# Tuning a minibinder against a Streptomyces L,D-transpeptidase

The target is an L,D-transpeptidase family protein from Streptomyces, possibly a single domain of it.

Target sequence: MWRQVPADTRQVVAVYGDDRDSPDGVVVLYEKQGETWKRTGSWPAHNGKLGWTTDHQMDDERSPVGVFTLTDAGGVLADPGSRLKYRQDDHAFASTIYWDEAHEHDFDYVIAIDYNRIKGTPPYDWSRPLGVEKGGGIWLHLDHGDGTSGCVTVPESGMRSLLRTLDPARHPVVVMGDKDRLKR

Starting minibinder, 69 residues: MIKNLGVRPAGPYTEVELEVNGFYVKLLVLFDPKRGKVTYLDVIEKDPIALPEEIIHVIKKFVERVLSQ

Here is the predicted structure of the unmutated complex.
Amino acid sequence: MWRQVPADTRQVVAVYGDDRDSPDGVVVLYEKQGETWKRTGSWPAHNGKLGWTTDHQMDDERSPVGVFTLTDAGGVLADPGSRLKYRQDDHAFASTIYWDEAHEHDFDYVIAIDYNRIKGTPPYDWSRPLGVEKGGGIWLHLDHGDGTSGCVTVPESGMRSLLRTLDPARHPVVVMGDKDRLKR
Amino acid sequence: MIKNLGVRPAGPYTEVELEVNGFYVKLLVLFDPKRGKVTYLDVIEKDPIALPEEIIHVIKKFVERVLSQ
């Protein structure tokens, strides 16, 4: 839903889910040059393993449809040149609770999606302004080969590119959903 | 690594104290014993550990096992 993008936004991360119930999709970075949006990056992506929803609930295994600001980043690894505020913490972002090699690097780089959270807080902040039952902690992070519990994933090269490119002065947002809902 | 540090009733809720990767996490949950499911989960106290929905899913499954005993 591009009509919901703020007028002063000059960077859009578009997440195109293949369909309503698909965990698969693509992420495309658009940057505004003058009055024209240019595609400046594209990566294969995963989303919630059961697909997409317009009414996300905690642990429904679907990604929330909508337009959200991107304001805060972090991860296990040192700041890769992020223009977003980046909080490195190899302890707070550790994914060892999975104890699965496939998930070992998931949180090396994280960008918080501002769904049901307070903007400007670290990605690990637990505040849920819409209530805890609406979930939260929905991030862009490194791909692990499968659908997620609600986060959106791209390859490491995509996360590094997004961190180095997304600029608070350009008011970046993510536009995310299945292809049909994004047309509306 | 998740360790159960204690479970106690809190009215209609259950308080569950955990150690998650060495960090303290205190939950307030509602548990449906017929379905064996946690139907509400809030983190009411924690050390500074990231708890995205992927991690909450793992914690929820652990708590369901603890409370189903």

The site consists mostly of loops, with some helix and strand. There the target offers aromatic side chains (F93, Y98, F107, Y124, W126, W139), acids (D59, D89) and polar groups (H56, H141, S149). The binder meets it mainly with its fourth strand, its helix and the loop connecting them.

All structures and outcomes here come from computation, with no experiment behind them. Each variant is made from the running best and compared with it. Residues belong to the binder unless labelled as the target's.

## 1. P52L

This mutation in the connecting loop is predicted to impair binding. Proline rests against target F107 and W139, while the leucine variant cannot be placed reliably. The compact ring may both fit these aromatics and shape the entry into the helix.

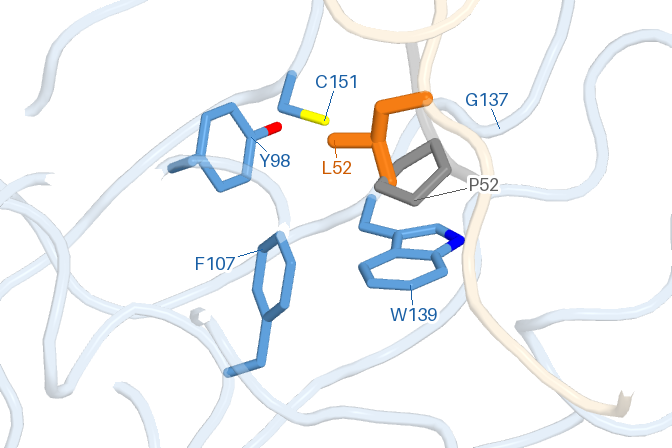
P52L near target Y98, F107 and W139, with the old side chain gray, the new one orange and target residues blue. These views use one predicted model apiece and draw its polar contacts as dashes; the text goes by what most predictions agree on, which may be fewer bonds.

## 2. F23K + P33E

Computed binding is about the same, and neither mutation is kept. On the third strand, F23 lies against target H91, which lysine only grazes. Loop position 33 makes no lasting contact as either residue.

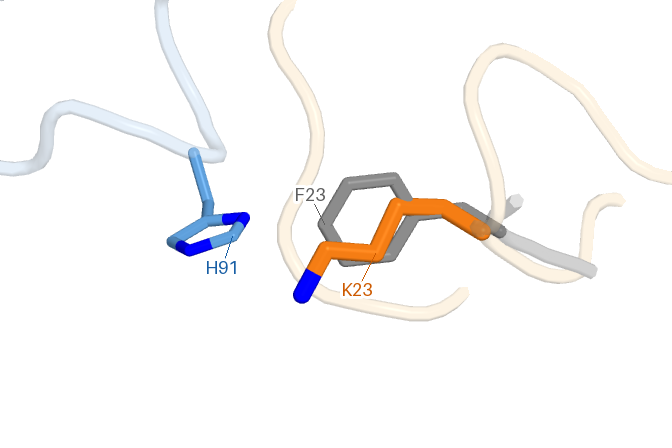
F23K beside target H91.

## 3. K60R

The calculation shows no real preference, so K60 stays. Both bases form a salt bridge from the helix to target D59. Arginine also leans on that residue, but E53 loses its hydrogen bond to the target D59 backbone, so gain and loss may cancel.

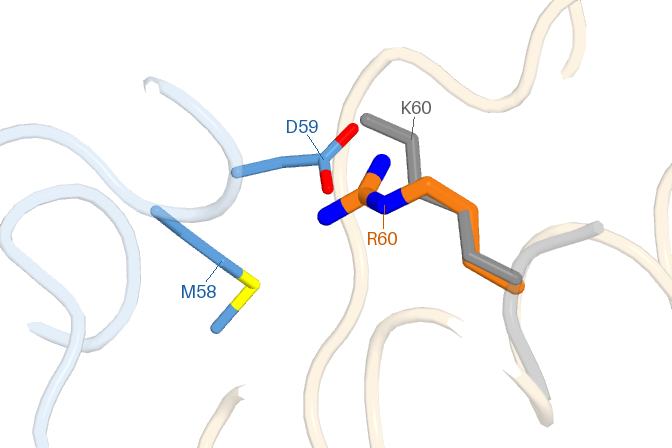
K60R with target M58 and D59.

## 4. E54A

Predicted binding hardly moves, and the starting design remains the running best. On the helix, E54 hydrogen-bonds to target H141 and touches target S149 and C151, whereas alanine merely brushes the serine. Glutamate's contacts may only just repay the cost of taking a flexible, charged group out of water.

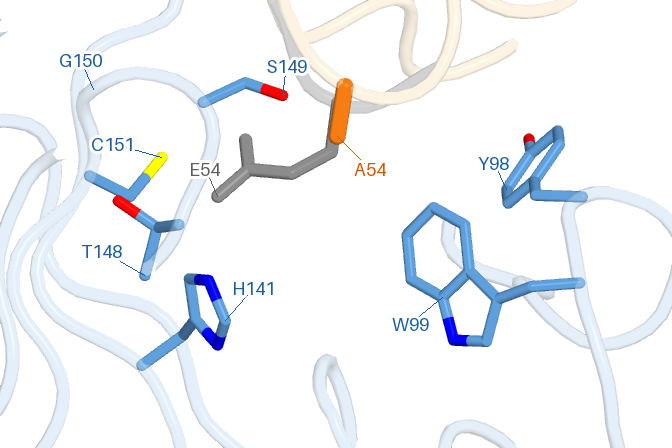
E54A among target H141, S149 and C151.

## 5. I55L + K60D

This pair of helix mutations is disfavored by the calculation. I55 touches target I97, Y98 and F107, and leucine keeps only the first. D60 gives up the salt bridge to target D59, whose backbone also loses its hydrogen bond from E53. Poorer packing, the charge reversal or both could be responsible.

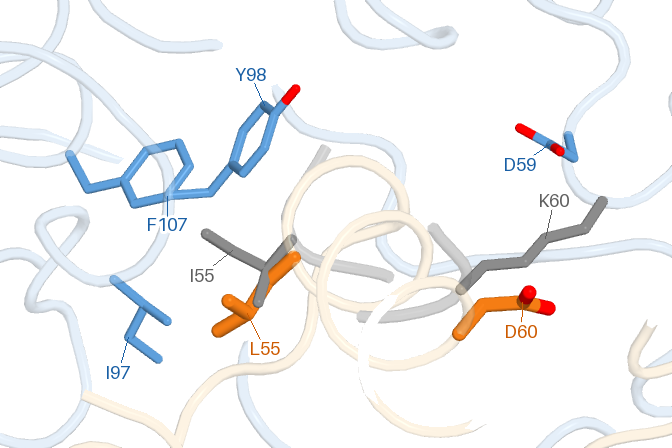
I55L + K60D with target D59, I97, Y98 and F107.

## 6. A50R

Computed binding goes down sharply. In the connecting loop, A50 makes a backbone-to-backbone hydrogen bond with target A92 and nestles against target F93 and W139. The arginine variant has no dependable modelled placement; a long, charged side chain probably cannot fit this aromatic niche.

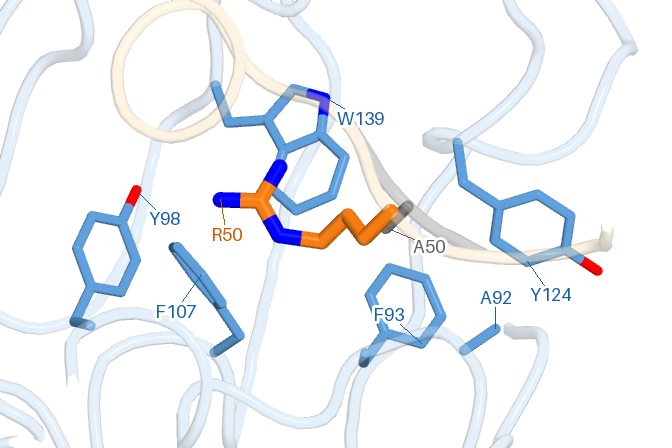
A50R near target A92, F93 and W139.

## 7. E54D

This variant is predicted to bind more tightly and becomes the running best. Aspartate gives up the contacts with target H141 and C151, stays against target S149 and hydrogen-bonds to its backbone. Since alanine was neutral, the benefit plausibly comes from a short side chain making a well-placed bond, beyond simply removing glutamate.

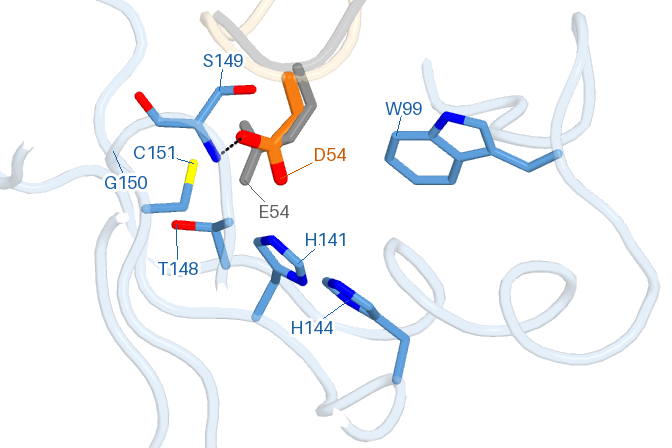
E54D with target H141, S149 and C151.

## 8. P48K

Computed binding goes up, and K48 is carried forward. The proline in this part of the connecting loop only skims target A92 and Y124. Lysine lies against both, hydrogen-bonds to the tyrosine and forms a salt bridge with target D89, a likely source of the gain. Elsewhere, N21 gains a hydrogen bond to the target A94 backbone, P52 meets target G137, and I55 meets target S95.

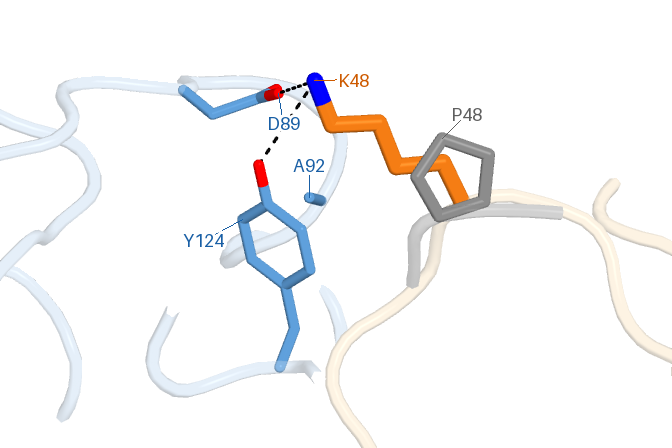
P48K beside target D89, A92 and Y124.

## 9. F23L + I55V

The calculation favors this pair, and both join the running best. Leucine preserves the contact with target H91. I55, which by now touches target S95, W99 and F107, gives way to a valine against target I97 and F107.

Some contacts disappear: L41 leaves target M58, and the hydrogen bonds from K48 to target Y124 and from the A50 backbone to target S95 are lost. The contacts do not explain the gain, and neither mutation can be credited alone.

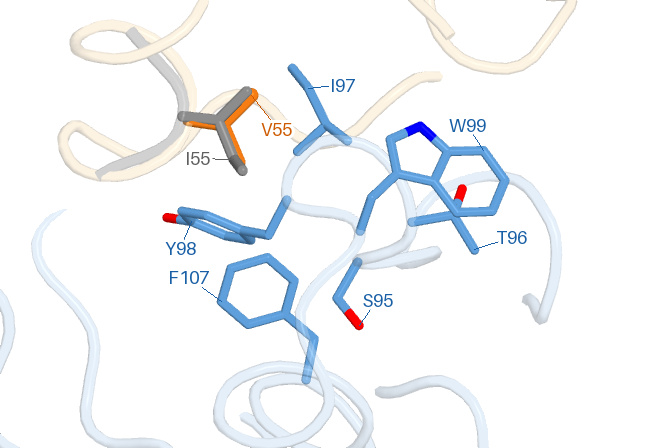
I55V among target S95, I97, W99 and F107.

## 10. A50V

The variant is predicted to bind far more weakly. Valine keeps alanine's backbone bond to target A92 and its contacts with target F93, Y124 and W139, and adds packing against target A92 and F107. Those contacts alone do not account for the drop. Taken with the arginine result, it suggests a niche with room for little more than a methyl group.

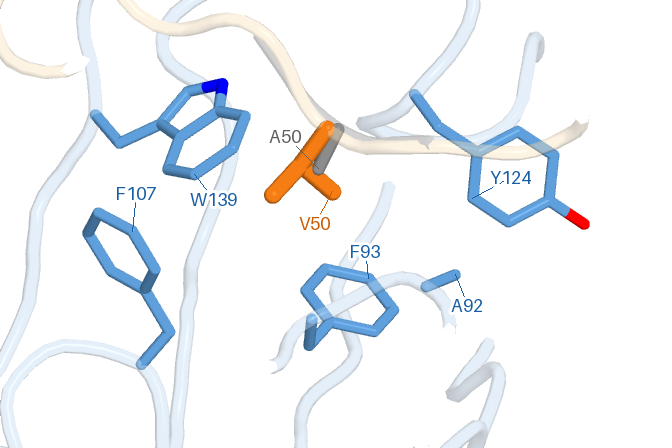
A50V surrounded by target A92, F93, F107, Y124 and W139.

## 11. N4V

Computed binding is essentially unchanged, so N4 stays. Neither residue at this first-strand position holds a steady contact with the target, which probably explains the indifference.

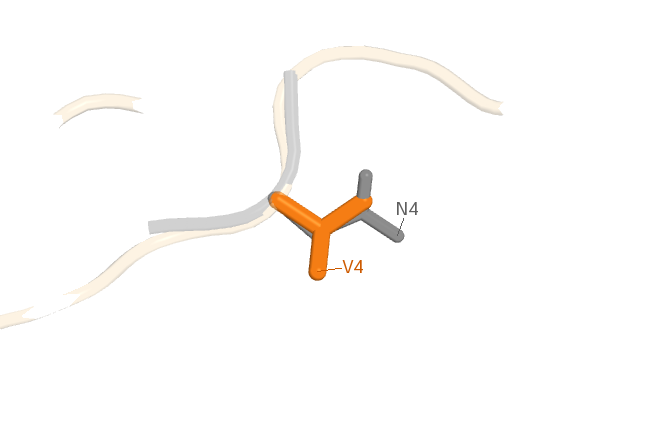
N4V, with no target residue near enough to draw.

## 12. E53L

This helix mutation is predicted to impair binding. E53 hydrogen-bonds to target H56 and the backbones of target D59 and G136. Leucine retains the backbone bond to target G137 and touches target M58, I138 and S149, but its side chain cannot hydrogen-bond.

Nearby, D54 and H57 gain bonds to target S149, H57 gains one to the target M58 backbone, and D54 loses its backbone bond to target Y98. The rearrangement apparently cannot replace glutamate's polar network.

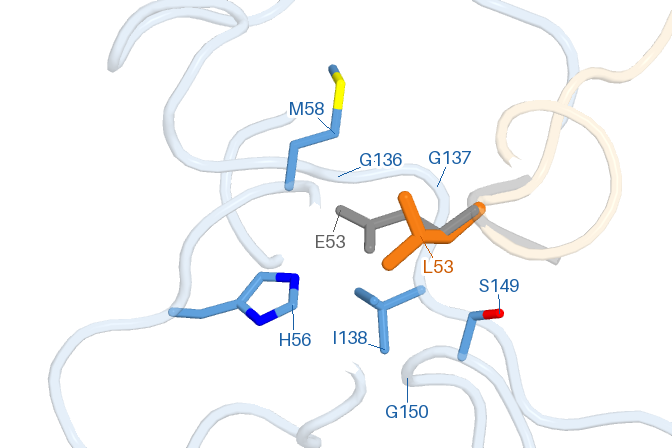
E53L with target H56, M58, G136, G137 and I138.

## 13. L23N + D54E

Together these mutations send computed binding down. Asparagine stays against target H91 and adds a hydrogen bond to it. Glutamate keeps aspartate's contacts with target Y98, T148 and S149, adds a bond to the threonine and reaches target C151. Added contacts evidently guarantee nothing. Variant 7 casts suspicion on the longer acid, though N23 may contribute.

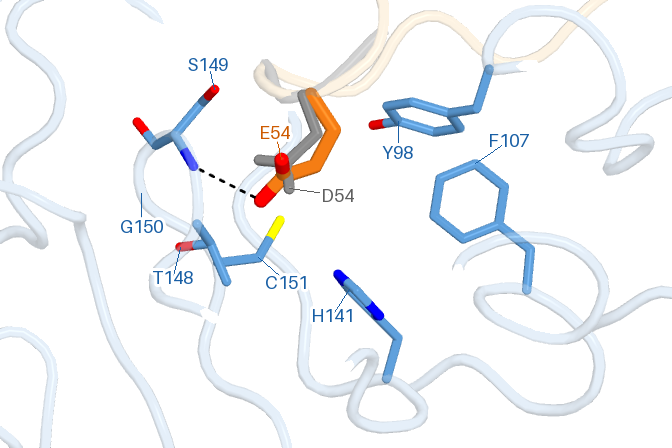
D54E near target Y98, T148, S149 and C151.

## 14. I49V

Predicted binding holds level, and the mutation is not kept. Both side chains at this connecting-loop position only graze target A92 and Y124, so trimming one carbon probably matters little.

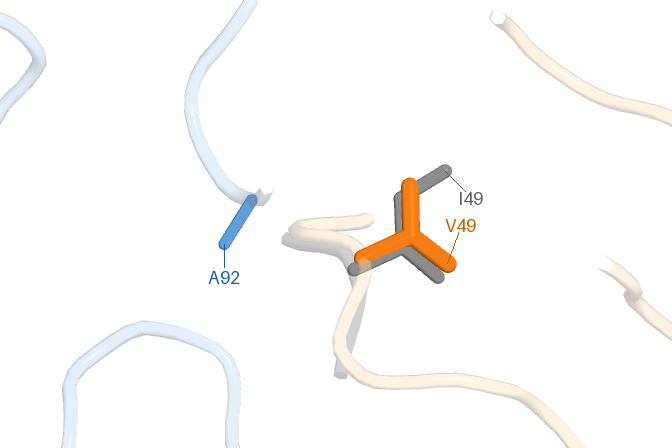
I49V beside target A92.

## 15. L23K + D54E

This variant is predicted to bind more weakly. Lysine loosens the contact with target H91. Glutamate trades the hydrogen bonds with target Y98 and S149 for one with target H141. Because K23 was tolerated in variant 2, in a different background, D54E is the likelier cause, although this pair does not isolate it.

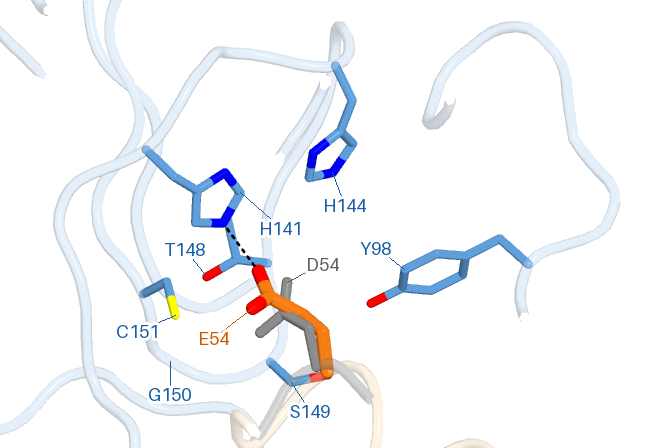
D54E with target Y98, H141, T148 and S149.

## The resulting design

The overall best is variant 9, which carries F23L + P48K + E54D + I55V. It is predicted to bind far more tightly than the start, and its interface is modelled with confidence.

Final sequence: MIKNLGVRPAGPYTEVELEVNGLYVKLLVLFDPKRGKVTYLDVIEKDKIALPEDVIHVIKKFVERVLSQ

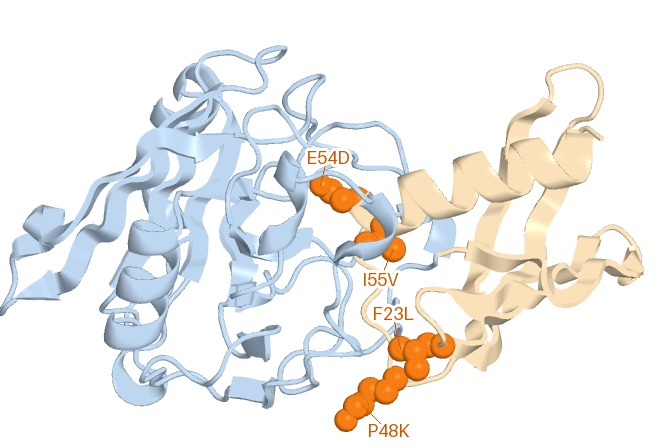
The final complex, with the target pale blue, the binder pale orange and the mutated side chains as orange spheres.

## What this target wants

The predictions favor a snug connecting loop: alanine at 50 and proline at 52 against the aromatics around target W139, and lysine at 48 reaching target D89. On the helix, they favor glutamate at 53 for hydrogen bonds around target H56 and the shorter aspartate at 54 beside target S149. Either lysine or arginine at 60 pairs with target D59. The modest hydrophobic residues L23 and V55 are favored as a pair. The fourth strand lies against target W126 and V132, but its preferences remain untested.

The calculations argue most strongly against enlarging position 50. They also disfavor leucine at 52 or 53, the pairs that restore glutamate at 54, and leucine at 55 combined with aspartate at 60.